Q: What is the target? Here are the sequences.

Target: MKKLNKFREPINVFPASLGAAEQDVFALVLCEISKVVGFNSTQIKQCDDFEKKPIPYQFEFSEEELTTLFQCSVDNLRKTIEPAAKSLVKREVSYSSERGFDVFSPIARARYNMGQPFFIEMAPSVAELLAENVEAGFSEIDFKLFVSLSGRYERRLLKALSQWKHNPSKEVKFKIQDYRDYIGLEDGEYQRTEALVRKTIKKPISDIIEKSEGCWVPTDPEKKGFLLTREGKGRAYTHVTLKLRYDPKAALLL

Starting binder: EREFTDQERGEAFQAYVLPDDSLNRELTSALDNSAGDDEAYAEALRAYDEEIDRLARKLEAERAQ

Folding the sequences together gives this model.
């Protein structure tokens, strides 16, 4: 049985530049779509004549759900969700190839009036596309862990680690420039290695280890979850190795 | 034939699975979908390990050339 606090992320749906609240709002929608996909999959296996529930493209979230999620008062809820909603409505997702393109917005409409649920609407075809991607293959992400993380790089790293859950070596080594590309940094961000490490590696890994309650475990002797090495001529670090493993048995106990 | 170490399997994972979104999602979702059913998980893990070993042999052959 799929837990209510998990969602399925189709890889490469969004630019890596999303803020924490934007990522949380979109994950809420993915969680609701994932529930319907999982329900349909289970019922089809159990019932020969089962007619699939339609994929939802309109969503409502109560003020109570959102104040719990964002750890804010109802009076401050608008300040949290309005910027994220405006940003998501403006975002362009673009797939392009030699033979064509596909361009769409993650959400089409968002509405909030005090005392009423937060309403989100996406194009029905976009909701169907997301559902199809979830059925075809996905990275399952712990929603409770995801929304508990402190910032946007913590969320980006958890999404990336979710693709690595079953990496046999329990580590991944990057040249630092390749890591910058992997986590979605722009050319001008965190050019100093010390800031890069602190903001996009050390803090996110520590946050994930602490909040995952045993699901993500450091594999290095010092329990930091990463290692920096100097493999070039100079004194600068040239590589980062992420040293984490996923424990599916711990995830089941939660 | 020969048994690959976890490091060799990890190198194959990084070379072939991680850059292939479709393959990565298929392999990881199979394990995640079965995590609550010990028999299904064991079957999914066997299939996963067989594919990783196949890719490790492929990588070894490419490096020998």
């Amino acid at each position: 049985m799929k837990k209510l606090n998990k969602f399925r992320e189709p890889i490469n749906v969004f630019p890596a530049s999303l803020g924490a609240a934007e990522q949380d709002v979109f994950a809420l929608v993915l969680c609701e779509i994932s529930k319907v996909v999982g329900f349909n999959s289970t019922q089809i296996k159990q019932c020969d004549d089962f007619e699939k529930k339609p994929i939802p493209y309109q969503f409502e979230f109560s003020e109570e759900e959102l104040t719990t999620l964002f750890q804010c008062s109802v009076d401050n809820l608008r300040k949290t969700i309005e910027p994220a909603a405006k940003s998501l409505v403006k975002r362009e997702v673009s797939y392009s190839s030699e033979r064509g393109f596909d361009v769409f917005s993650p959400i089409a409409r968002a509405r909030y009036n005090m005392g009423q649920p937060f309403f989100i609407e996406m194009a029905p075809s976009v909701a169907e596309l997301l559902a199809e991607n979830v059925e075809a293959g996905f990275s399952e992400i712990d929603f409770k862990l995801f929304v508990s993380l402190s910032g946007r790089y913590e969320r980006r790293l958890l999404k990336a680690l979710s693709q690595w859950k079953h990496n046999p070596s329990k580590e991944v080594k990057f040249k630092i420039q390749d890591y910058r590309d992997y986590i979605g940094l722009e050319d001008g961000e965190y050019q100093r290695t010390e800031a890069l490490v602190r903001k996009t590696i050390k803090k996110p890994i520590s946050d994930i280890i602490e909040k995952s309650e045993g699901c993500w475990v450091p594999t290095d002797p010092e329990k930091k979850g990463f290692l920096l090495t100097r493999e070039g001529k100079g004194r600068a670090y040239t590589h980062v190795t992420l040293k984490l493993r996923y424990d599916p048995k711990a995830a089941l106990l939660l | 034939e020969r048994e690959f170490t976890d490091q060799e399997r990890g190198e194959a994972f990084q070379a072939y699975v991680l850059p292939d979104d479709s393959l990565n999602r298929e392999l990881t979702s199979a394990l995640d979908n079965s995590a609550g059913d010990d028999e299904a998980y064991a079957e999914a893990l066997r299939a996963y390990d067989e594919e990783i070993d196949r890719l490790a042999r492929k990588l070894e052959a490419e490096r020998a050339q």

A: It is the RepB initiator protein from Vibrionaceae, possibly a single domain, paired with a 65-residue, three-helix minibinder. Every structure and binding effect described here is computed rather than measured.

Q: Where is the site?

A: It centres on target residues S162 to S169, where a helix runs into a loop. Target I11, A136 to F138, and a patch around K249 also contribute.

Q: What does the first binder mutant, R9K with G10K and F13I, do?

A: It is predicted to bind far more weakly than the start. In helix 1, R9 rests on target P168, F13 covers target W164, N167 and P168, and G10 grazes the same loop. The mutant has no reliable placement. Losing the ring or crowding the loop could be responsible, but the changes are not separated.

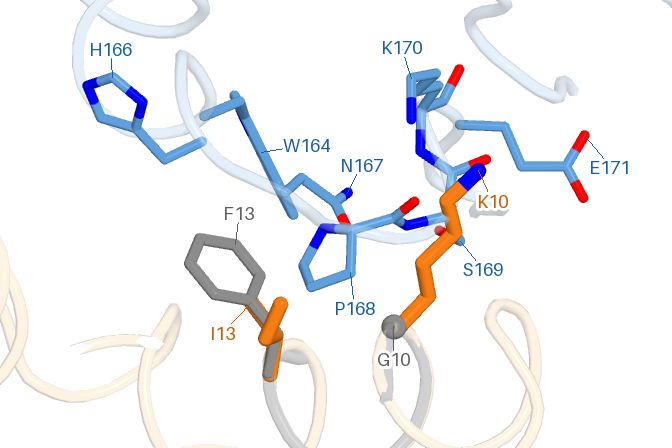
F13I and G10K are laid onto the earlier pose near target W164, N167 and P168, with old side chains gray, new ones orange and target residues blue. Only one of the repeated predictions is pictured each time, with dashes for its possible hydrogen bonds; the text follows the consensus of the predictions, so the two can differ.

Q: What about L18P?

A: Predicted binding is weaker than for the start. L18, in the loop after helix 1, lies against target W164, and with proline no dependable pose emerges. Proline may restrict the loop or cover the tryptophan less well.

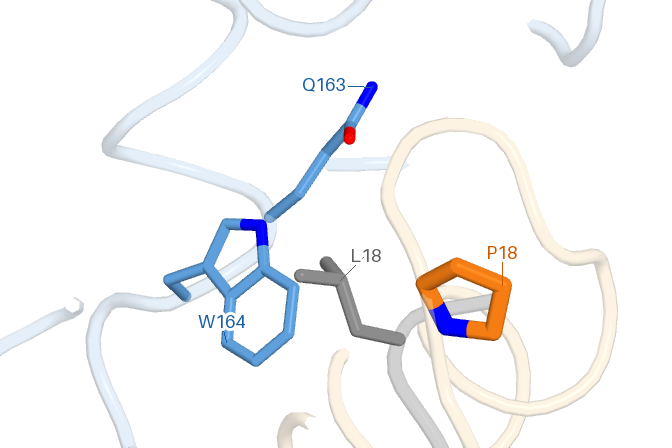
L18P is shown beside target Q163 and W164.

Q: And R9M, L18F and I52R together?

A: This mutant is predicted to bind much more weakly than the start. R9 and, marginally, I52 in helix 3 touch target P168, while L18 meets target W164. The new contacts are uncertain. A charge at 52 may suit the nonpolar proline poorly, though any of the changes could contribute.

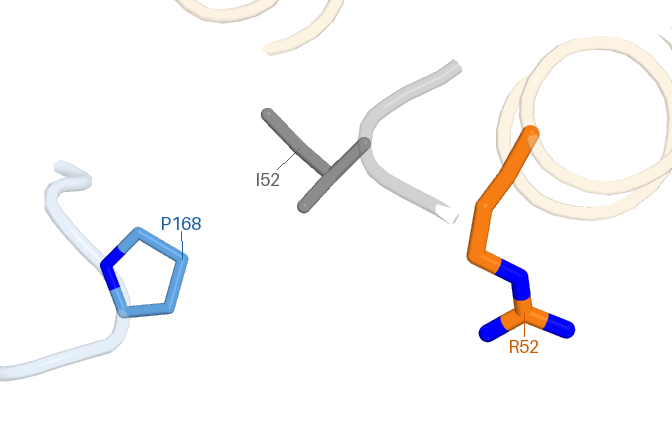
I52R is laid onto the earlier pose near target P168.

Q: How does F13I fare with L31F?

A: Predicted binding is far weaker than the start's, with no trustworthy pose. L31 in helix 2 originally sits against target H166. Both mutants carrying F13I fare badly, suggesting that the flat ring matters beside target W164 and P168, but neither isolates it.

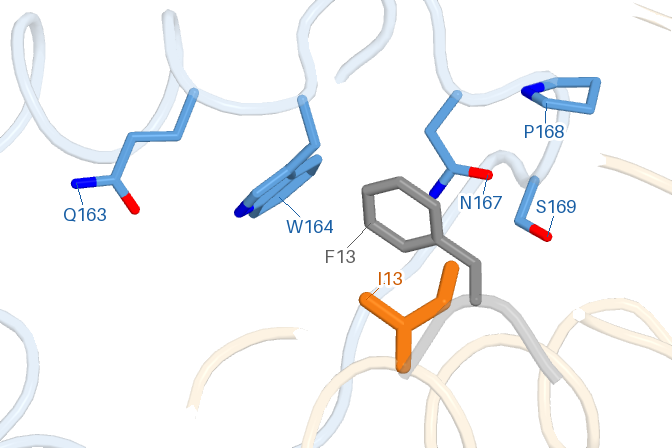
F13I is shown with target W164, N167 and P168.

Q: What happens with D21P and Y48F?

A: The mutant is predicted to bind more tightly and becomes the best design so far. Early in helix 2, P21 keeps the contact with target I11 and picks up target G137, which binder R25 releases. In helix 3, F48 gives up tyrosine's hydrogen bond to the backbone of target H166, but lies against both H166 and P168. Binder F13 also gains target H166. Better nonpolar packing is a plausible explanation, and both changes carry forward.

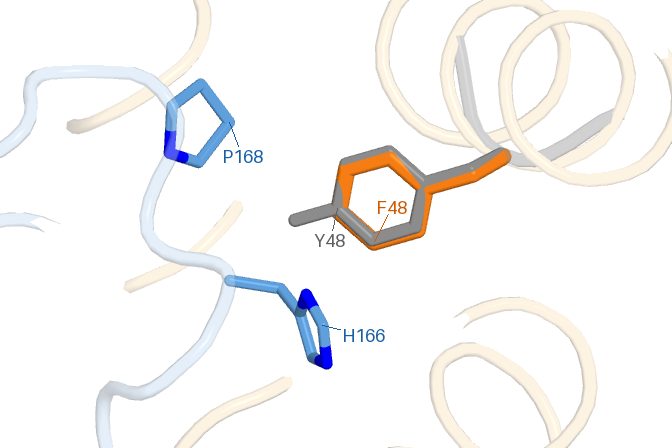
Y48F is shown near target H166 and P168, with the old binder laid onto the new pose.

Q: What about L18I, S34A and F48Y?

A: Predicted binding is weaker than for the best design so far. Y48 regains its hydrogen bond but loses target P168, while I18 keeps target W164 and loses Q163. Position 34 makes no steady contact either way, and the salt bridge from binder D38 to target K249 disappears. The restored bond apparently does not offset these losses.

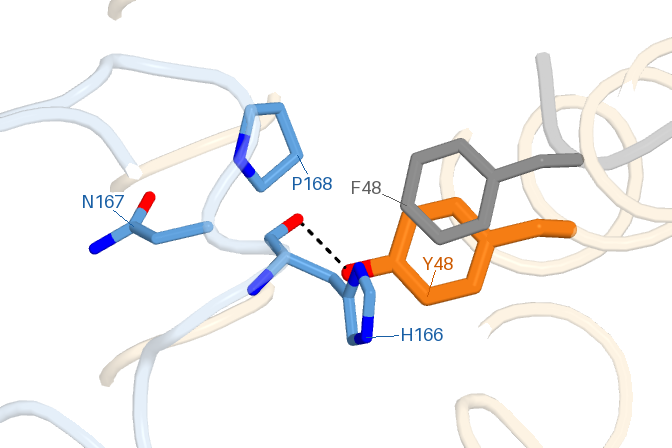
F48Y is shown beside target H166, N167 and P168.

Q: And D32A with F48L?

A: The pair is predicted to bind far more weakly, and cannot be placed reliably. D32 in helix 2 hydrogen-bonds to target H166, which alanine's side chain cannot do. Leucine also lacks the ring that F48 lays against target H166 and P168. Either loss could matter.

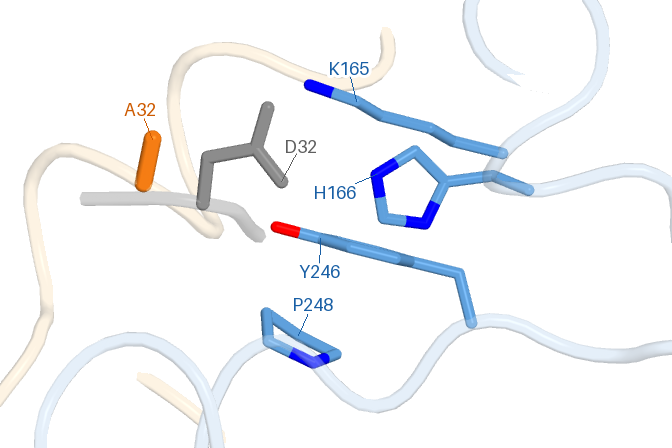
D32A is laid onto the earlier pose near target K165, H166 and P248.

Q: What does D32H do alone?

A: It makes predicted binding weaker. Histidine removes a like charge near target E140, but loses the hydrogen bond and only brushes target E140, K165 and H166. Binder F13, P21 and F48 also lose contacts. Aspartate's bond seems worth the nearby repulsion.

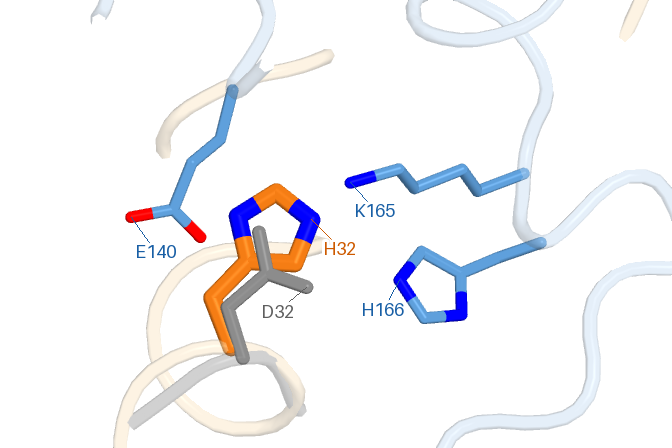
D32H is shown near target E140, K165 and H166, with the old binder laid onto the new pose.

Q: How about D6Y?

A: Predicted binding is much weaker. D6 in helix 1 only skims target P168, S169 and K170, and the mutant has no dependable pose. Such light contacts do not explain so large an effect.

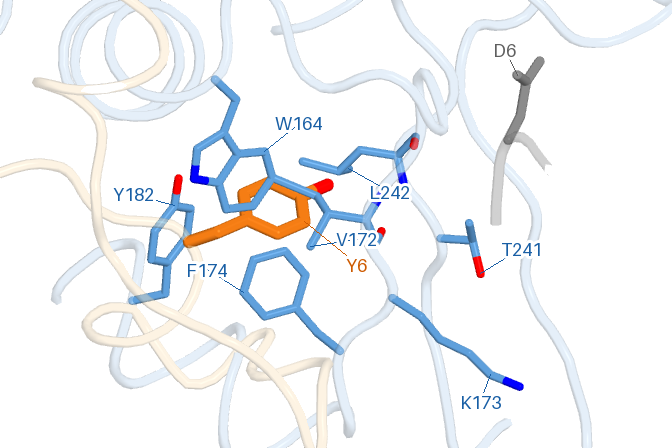
D6Y is laid onto the earlier pose, with target W164, V172, K173 and F174 drawn.

Q: What comes of L18V, S22P and N24H?

A: Predicted binding is stronger, and all three join the best design so far. In helix 2, H24 keeps asparagine's hydrogen bond to the backbone of target Q163 and adds packing against that residue. V18 lets go of target Q163 but holds W164, and P22 just reaches target A136, where serine had no steady contact. The histidine ring may help, though its share is not isolated.

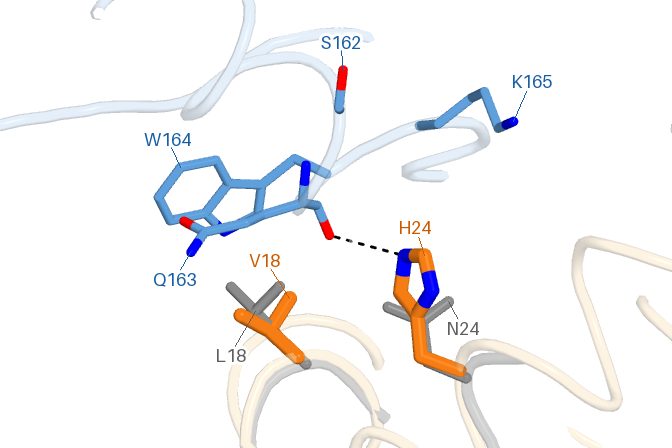
N24H and L18V are shown with target S162 through K165.

Q: And A35D?

A: This mutant is predicted to bind more weakly. A35 in helix 2 nestles against target P248, K249 and L252, whereas aspartate only grazes L252. Despite the lysine, this patch seems to prefer a small nonpolar group to a charge.

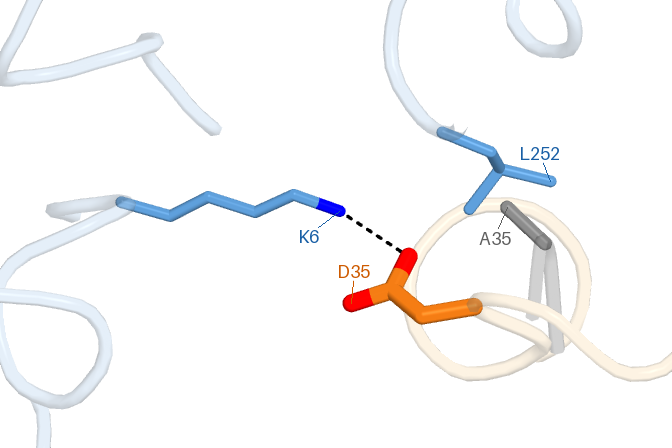
A35D is shown near target K6 and L252, with the old binder laid onto the new pose.

Q: What about R25V with D32L?

A: Predicted binding is far weaker, and the placement is unresolved. In the best design so far, R25 in helix 2 leans on target F138, while D32 forms a salt bridge with target K165 and a hydrogen bond to H166. Leucine's side chain can make neither, and valine may be too short to reach F138.

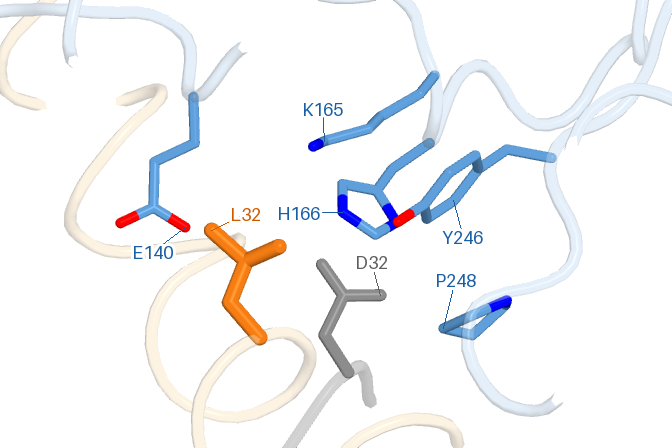
D32L is shown with target E140, K165 and H166.

Q: How do D6T, H24S and A35S fare?

A: Together they are predicted to bind much more weakly, leaving no reliable pose. Serine could lose H24's hold on target Q163 or sit poorly in A35's patch by target P248. D6 only skims the target loop, but its change cannot be excluded.

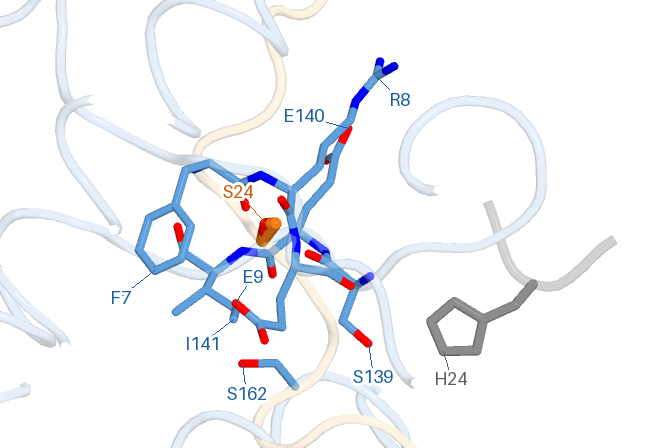
H24S is laid onto the earlier pose, with target R8, E140 and S162 drawn.

Q: And F13N, R25M and D32W?

A: Predicted binding is again far weaker. These replace the ring against target W164 and its neighbouring loop, the arginine on target F138, and the charge paired with target K165. With no credible new pose, the cause cannot be narrowed down.

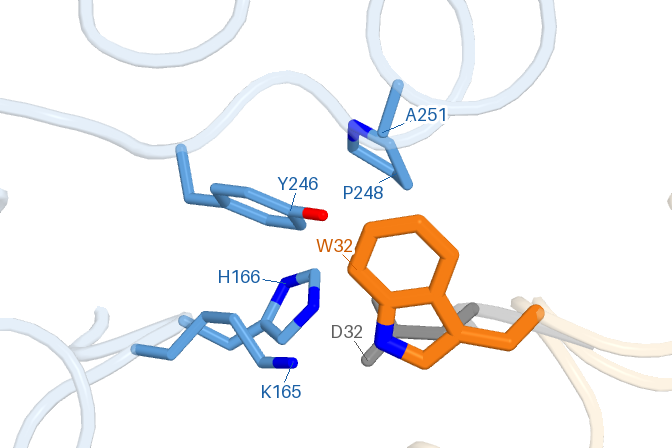
D32W is laid onto the earlier pose near target K165, H166 and Y246.

Q: What do H24Q and D38Y do?

A: The mutant is predicted to bind far more weakly. Q24 retains the backbone hydrogen bond to target Q163 but loses the packing. In helix 3, Y38 trades the salt bridge with target K249 for a glancing touch on target L252. Both losses plausibly contribute.

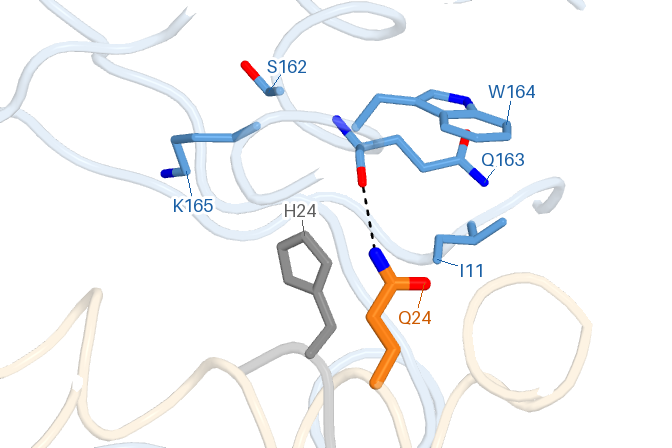
H24Q is shown beside target Q163, W164 and K165.

Q: What about E51V?

A: Predicted binding is stronger, so the change is kept. Neither side chain at this helix 3 position touches the target steadily. Elsewhere, binder H24 gains a hydrogen bond to the backbone of target K165, and binder D32 settles against target P248. The effect appears indirect, and the contacts do not reveal how it arises.

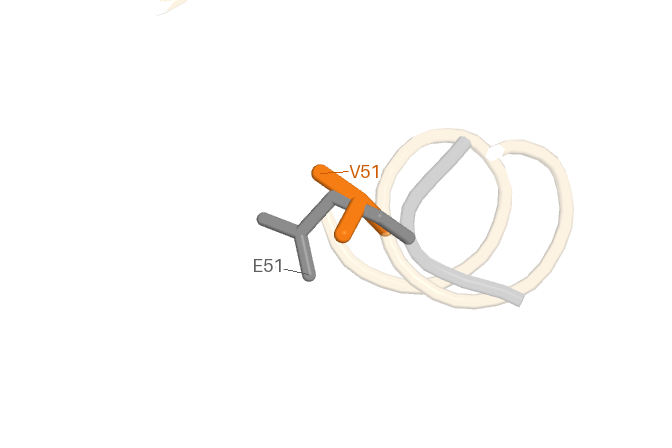
E51V is shown with no target residue close enough to draw.

Q: Which design is best overall?

A: The one carrying L18V, D21P, S22P, N24H, Y48F and E51V. It is predicted to bind far more tightly than the start, with a confidently modelled interface.

Final binder: EREFTDQERGEAFQAYVVPDPPLHRELTSALDNSAGDDEAYAEALRAFDEVIDRLARKLEAERAQ

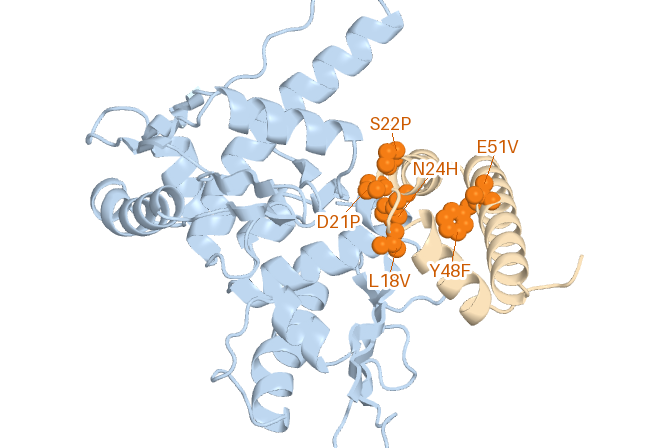
The final complex shows the target in pale blue and the binder in pale orange, with side chains that differ from the start as orange spheres.

Q: What does this target want from a binder?

A: The predictions favor nonpolar cover for target W164, H166 and P168, supplied by aromatic F13 and F48 and aliphatic V18, L31 and I52. Around these, they favor binder P21 against target I11 and G137, the long R25 on target F138, and a small A35 by target P248 and L252. Polar side chains work with specific partners: binder H24 with the backbone of target Q163 and K165, D32 with target K165 and H166, and D38 with target K249.

Single changes argue against tyrosine at binder position 6, proline at 18, histidine at 32 and aspartate at 35. Combined changes suggest, less certainly, avoiding the loss of the rings at 13, 24 and 48 or the negative charge at 38.